Side-chain replacements in a minibinder against a YdhG-like protein

Our target is a YdhG-like domain-containing protein from Flavobacteriales.

Here is its sequence: MNPIQEYFYRIEEPDRSTLLFLRKKILESDQENITETFSFGLPFFKYKKKMLCYLYYSKKHKKHYVSFYHGDRLNHPELIQEGRKKFKILLINEEEDLPVQLILNLITEVKQFIKA

And here is the starting minibinder: MEELIRALERARDEISSASGIRRMAREIEEALEEMVRAGKGMFDIMDFLVDVENVLVDHEYWLERNRPDLLEEFLRLMASLERLADRIVRALQ

Predicted starting complex, target first:
């Protein structure tokens, strides 16, 4: 099992299935230019090798989240910064549907700030 | 830290020689070690590392086009930096 698969395997359901679905949607949204790496023990997604977003878990909020690079330039009200300089996070709420389209739209915004 | 990032963005002359590339790598290593000594948290260090990585990708593309003779050395040093960074961040998790 590769390290990325192992990361998700250790997550309990239903969160594992939710995050695997999100991972799939992110990769499918731009199969040519988005790649996945495993850095610092976490799944990172890159656009043309440059940082786009990553997945992690917030012990403070007890929730998984997506962290978006260039978050200081993103203005969605549900994004929070919590001392991060250039990242903002979107918490994944278990009681709500996964906001896949919002996440993909935010990724599209981040791409506009990446100079390739 | 912002000053180092800006300096790295303008480091075209440094990456035009093997000694310049090694000097640049040492500056990044020293900054990481200083952040650890200053008690910086995991997210502060990750913010720095992502900024550094994005700048280094631009240099990688430039070397590939203009000085491919230096590309192998550049990539080797960046891989070494990545391993150091990974150890530091994992220790803070």
């Amino acid at each position: 099992m590769n390290p990325i698969q192992e990361y998700f395997y250790r997550i309990e359901e239903p969160d594992r299935s939710t995050l695997l679905f999100l991972r799939k949607k992110i990769l499918e949204s731009d199969q040519e230019n988005i790649t996945e790496t495993f850095s610092f023990g976490l799944p990172f997604f890159k656009y043309k090798k440059k940082m786009l977003c990553y997945l992690y878990y917030s012990k403070k909020h007890k929730k998984h989240y997506v962290s978006f690079y260039h978050g200081d330039r993103l203005n969605h009200p549900e994004l929070i910064q919590e001392g991060r300089k250039k990242f903002k996070i979107l918490l994944i709420n278990e009681e709500e549907d996964l906001p896949v389209q919002l996440i993909l739209n935010l990724i599209t915004e981040v791409k506009q700030f990446i100079k390739a | 830290m912002e000053e180092l990032i800006r300096a790295l963005e303008r480091a075209r002359d440094e990456i035009s020689s093997a000694s310049g590339i090694r000097r640049m790598a040492r500056e990044i290593e020293e900054a990481l070690e200083e952040m650890v000594r200053a008690g910086k948290g995991m997210f502060d260090i990750m913010d720095f590392l992502v900024d550094v990585e994005n700048v280094l990708v631009d240099h990688e593309y430039w070397l590939e086009r203009n000085r491919p003779d230096l590309l192998e050395e550049f990539l080797r040093l960046m891989a070494s930096l990545e391993r150091l960074a990974d150890r530091i961040v994992r220790a803070l998790q």

Every structure and outcome that follows is a model's prediction, plausible but untested by experiment.

We begin with Val57→Phe, on the binder's third helix, where the valine rests against the target's Lys49 and Lys50. The replacement is computed to be unfavorable, so the starting design remains the running best. The phenylalanine only grazes Lys50, and the binder shifts, picking up contacts with target Phe40, Leu42 and Phe44 while losing others, including the salt bridge from its Glu60 to target Lys49. The ring is probably too bulky to lie along the lysines as valine does.

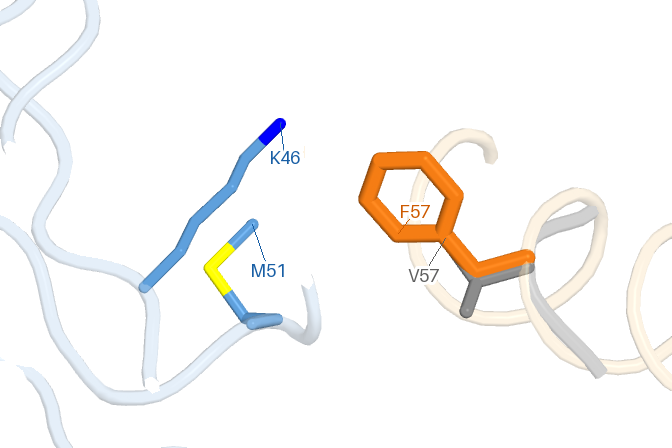
Val57→Phe near target Lys46 and Met51, with the old binder laid onto the new pose, the old side chain gray, the new one orange and target residues blue. Each close-up shows one of several predicted models, with close polar atoms joined by dashes; the description keeps to bonds found in a majority of the models.

Next is Leu84→Lys, on the fourth helix, where the leucine has no lasting contact with the target. The variant is level by the score, and we keep the leucine. The lysine does not engage the target either, which may be why the added charge matters so little.

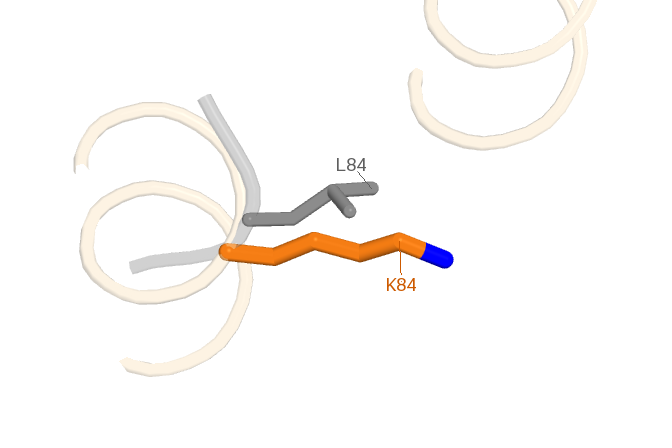
Leu84→Lys, with no target residue near enough to draw.

Back on the third helix, consider Asn54→Ser. This asparagine leans on target Lys50 and hydrogen-bonds to Tyr69 and the backbone of Met51. The variant underperforms in silico and is set aside. Serine merely brushes Lys50, the hydrogen bonds vanish, and binder Asp47 loses contact with target Phe87. Although serine is polar, it seems too short to reach the amide's partners.

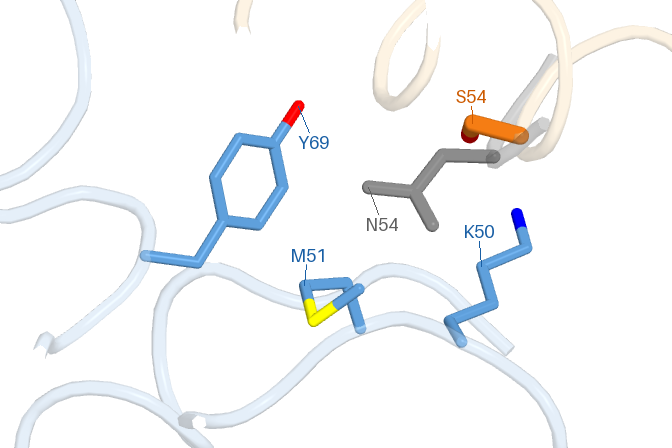
Asn54→Ser beside target Lys50, Met51 and Tyr69.

Farther along that helix, Glu60→Trp replaces a glutamate that forms a salt bridge with target Lys49. The result is computed to be neutral, and the running best stands. Tryptophan lies against the same lysine, while binder Met46 and Asp47 lose touch with target Phe40 and Phe87, respectively. An aromatic ring can pack well along a lysine, and that may roughly offset the losses.

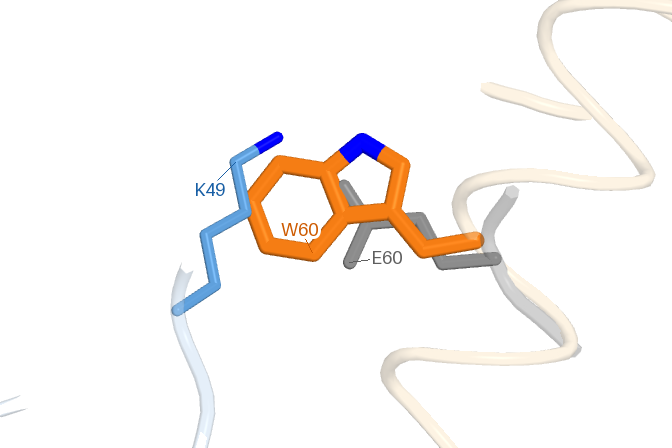
Glu60→Trp next to target Lys49.

Nearby, binder Asp58 makes a salt bridge with target Lys50, and the replacement here is Asp58→Ile. This variant is far inferior by the score, so we leave it behind. The model can no longer place the binder with confidence, leaving no new contacts to examine. A reasonable inference is that Lys50 needs a charged partner, which a hydrocarbon side chain cannot be.

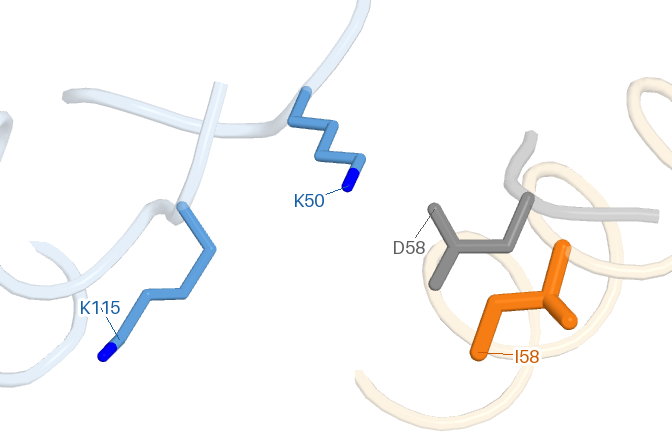
Asp58→Ile with target Lys50 and Lys115.

Now take Val50→Glu, in the middle of the third helix, where the valine nestles among target Met51, Tyr69 and Phe87. The replacement is computed to be strongly unfavorable and is dropped. No reliable arrangement of the complex emerges. Burying a carboxylate among these largely nonpolar side chains would probably strip away its water with little in return.

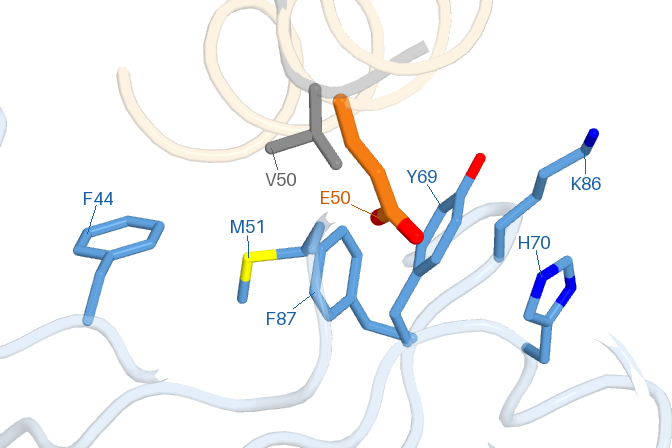
Val50→Glu laid onto the earlier design's pose, among target Phe44, Met51, Tyr69, His70, Lys86 and Phe87.

With Val57→Arg we return to the valine that sits against target Lys49 and Lys50. The variant underperforms badly in silico, and valine stays. The binder's placement becomes uncertain. Arginine would bring both bulk and positive charge to these lysines, so together with the phenylalanine result, this suggests a site suited to something compact and uncharged.

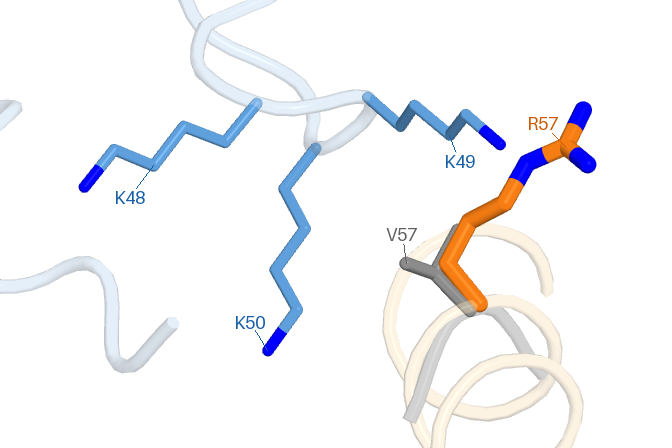
Val57→Arg laid onto the earlier design's pose, near target Lys48, Lys49 and Lys50.

Over on the first helix, Glu2→Lys reverses the charge of a residue with no stable target contact. The score is essentially unchanged, as is the running best. The lysine finds no regular partner either, so the interface appears indifferent to this reversal.

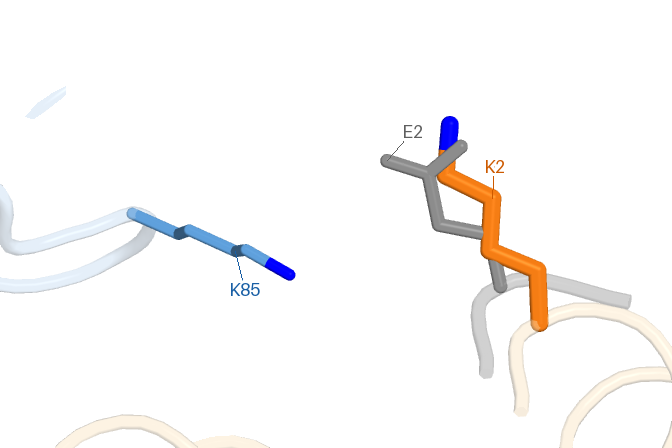
Glu2→Lys with target Lys85.

Lys40→Glu is a reversal in the other direction, in the binder loop leading into the third helix. The lysine there has no persistent contact with the target. This variant outperforms the starting design in silico and becomes the running best. The glutamate makes no steady contact either, so contacts do not explain the gain. One possibility is that a more negative binder suits this lysine-rich surface at long range.

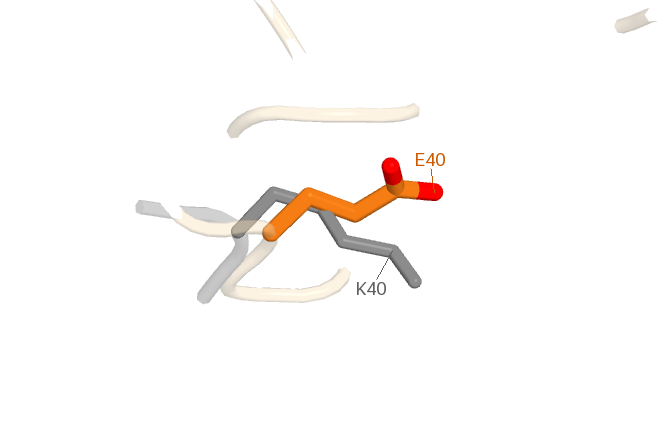
Lys40→Glu, with no target residue within drawing distance.

Carrying Glu40 forward, we come to Ile15→Val, at a first-helix position that does not engage the target. It is computed to be neutral and is not kept. Valine also stays clear of the target, and the binder presumably tolerates a slightly smaller side chain here.

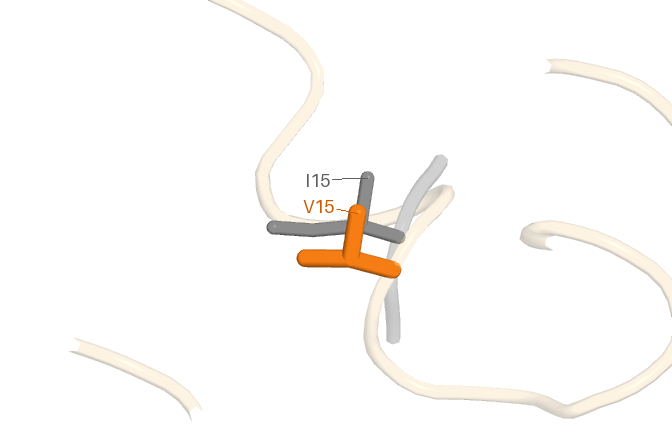
Ile15→Val, with no target residue close enough to show.

On the fourth helix, Arg90→Tyr changes an arginine that, in the running best, lies against target Phe40. The variant is inferior by the score, so arginine remains. Tyrosine holds no steady contact with the target. Aromatic rings often pair well, but the long, flexible arginine can probably reach Phe40 where a rigid ring cannot.

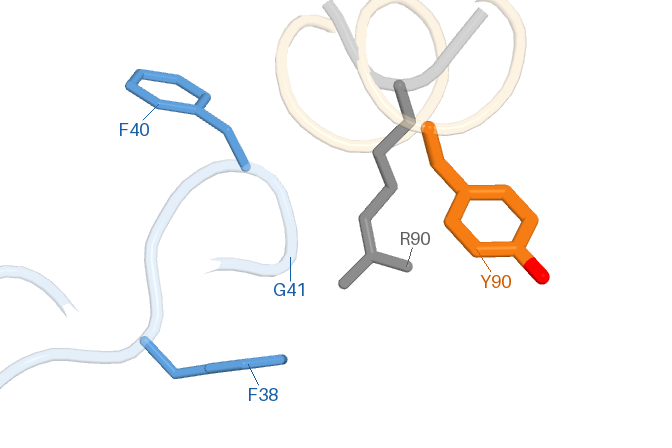
Arg90→Tyr near target Phe38, Phe40 and Gly41.

Asp58→Ser revisits the binder's salt bridge to target Lys50, this time with a small polar residue. The replacement is computed to be highly unfavorable and is discarded. As with isoleucine, the model finds no convincing way to seat the binder. Since a hydrophobic and a polar substitute fare alike, the missing negative charge is the likeliest common cause.

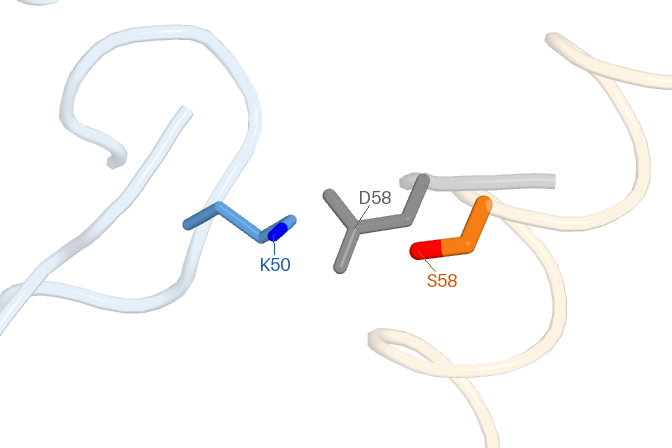
Asp58→Ser beside target Lys50.

Then there is Asn54→Lys. In the running best, this asparagine touches target Lys50 and hydrogen-bonds to the backbone of Met51. The variant underperforms by a wide margin in silico, and we keep the asparagine. The modelled complex is too uncertain to read contacts from. Lysine, like serine, lacks the amide that seems to fit here, and its positive charge beside Lys50 may account for the heavier penalty.

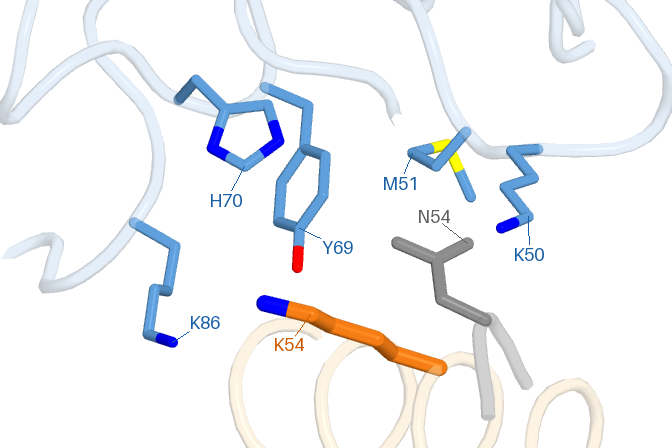
Asn54→Lys among target Lys50, Met51, Tyr69, His70 and Lys86.

Leu49→Ala shortens a third-helix side chain that rests on target Phe40. This is computed to be favorable, and Ala49 joins Glu40 in the running best. Alanine still touches Phe40, so the contacts alone offer no explanation. Perhaps the smaller side chain gives the ring more room to settle, and alanine's strong preference for helices may help as well.

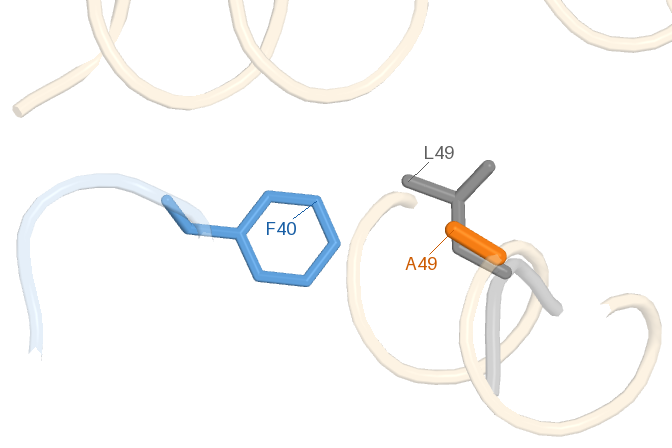
Leu49→Ala next to target Phe40.

On the second helix, Ala31→Gly removes a methyl group that has no regular target contact. The variant performs about the same in silico and is not carried forward. Glycine does not engage the target, although a salt bridge appears elsewhere, between binder Asp44 and target Lys85. That pairing may be worth little, or glycine's flexibility may cancel its benefit.

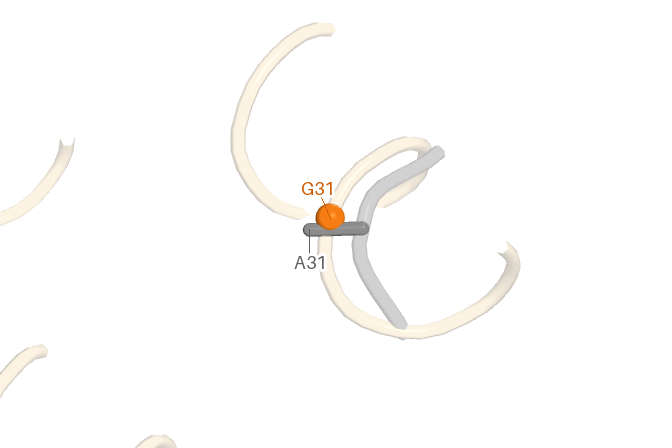
Ala31→Gly, with no target residue close enough to appear.

Now consider Glu82→Arg, on the fourth helix, where the glutamate has no steady partner on the target. The variant is superior by the score, and Arg82 enters the running best. The arginine sits near target Lys46, a like charge that should, if anything, repel it. The bridge from binder Asp44 to target Lys85 appears again, but it came with no net gain in the previous variant. The contacts therefore leave this improvement unexplained.

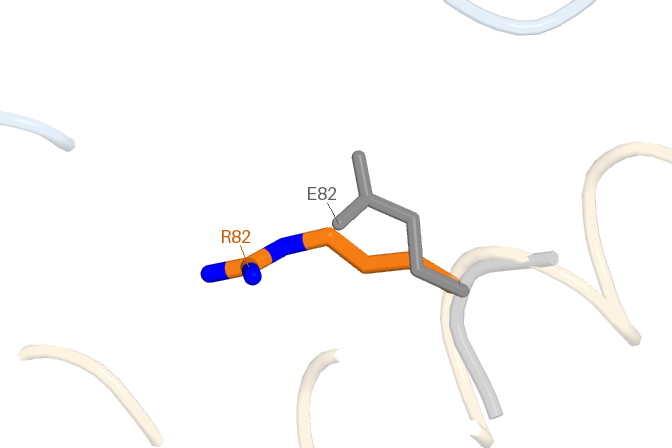
Asp-free of nearby partners in this view, Glu82→Arg has no target residue close enough to draw.

Asp47→Trp puts a large ring early in the third helix. Here the aspartate hydrogen-bonds to the backbone of target Lys85 and lies against Lys86 and Phe87. The replacement is computed to be neutral, so aspartate stays. Tryptophan hydrogen-bonds to target Tyr54 and touches Arg84 and Phe87. Meanwhile binder Met42, Asp44 and Asp51 give up interactions with target Tyr56, Lys85 and Lys86, respectively. It looks like an even trade.

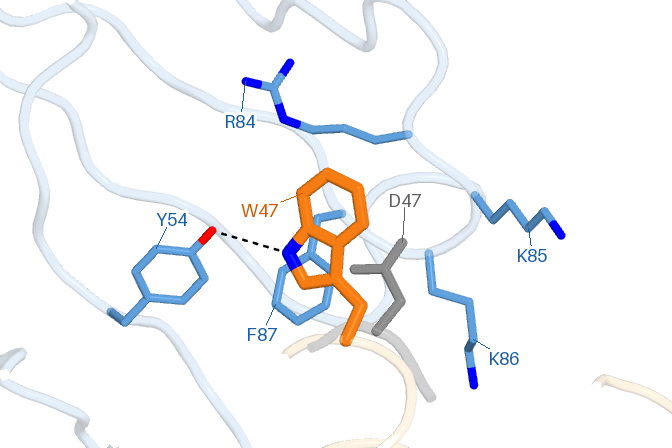
Asp47→Trp among target Tyr54, Arg84, Lys85, Lys86 and Phe87.

Toward the other end of that helix, Tyr61→Met replaces a tyrosine that hydrogen-bonds to the backbone of target Lys48 and leans on Lys49. The variant is about equal by the score and is not adopted. Methionine keeps neither interaction, which suggests that these contacts at the edge of the interface contribute little.

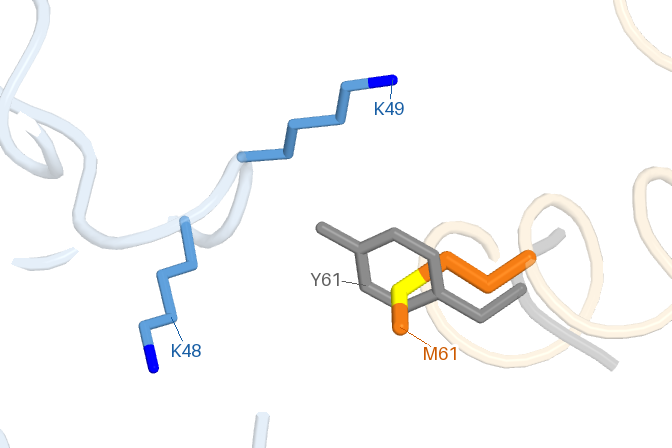
Tyr61→Met near target Lys48 and Lys49.

The best design overall thus carries Lys40→Glu, Leu49→Ala and Glu82→Arg. It far outperforms the starting design in silico, and its interface is predicted with confidence.

Here is its sequence: MEELIRALERARDEISSASGIRRMAREIEEALEEMVRAGEGMFDIMDFAVDVENVLVDHEYWLERNRPDLLEEFLRLMASLRRLADRIVRALQ

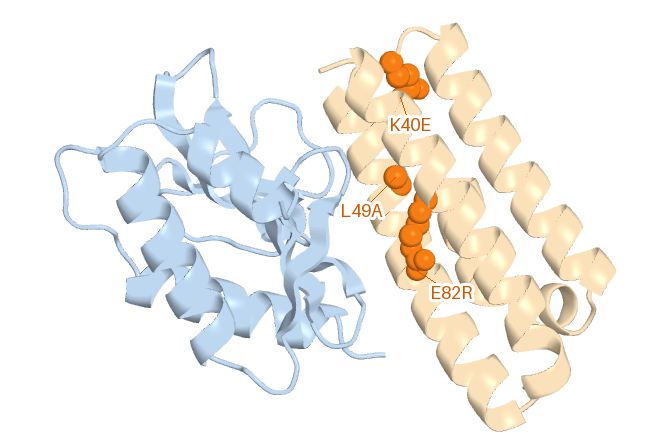
The whole final complex, with the target pale blue, the binder pale orange and the side chains from Lys40→Glu, Leu49→Ala and Glu82→Arg as orange spheres.

So what does this target want from a binder? The predictions favor an interface carried by the third helix, especially binder positions 50, 54, 57 and 58. They favor a small hydrophobic side chain at 50, against target Phe44, Met51, Tyr69 and Phe87, and an asparagine at 54 to reach the backbone of Met51. At 57 they favor a compact valine along target Lys49 and Lys50, and at 58 a negative charge to pair with Lys50.

Around target Phe40, the predictions prefer alanine to leucine at binder position 49, and arginine to tyrosine at 90. They also favor the binder's Glu40 and Arg82, though these move charge in opposite directions and support no simple rule about net charge. Binder positions 47, 60 and 61 tolerate the replacements tried. What the predictions advise against is burying a charge at 50, shortening 54, adding bulk at 57, removing the acid at 58, or placing a positive side chain at 54 or 57, beside the target's lysines.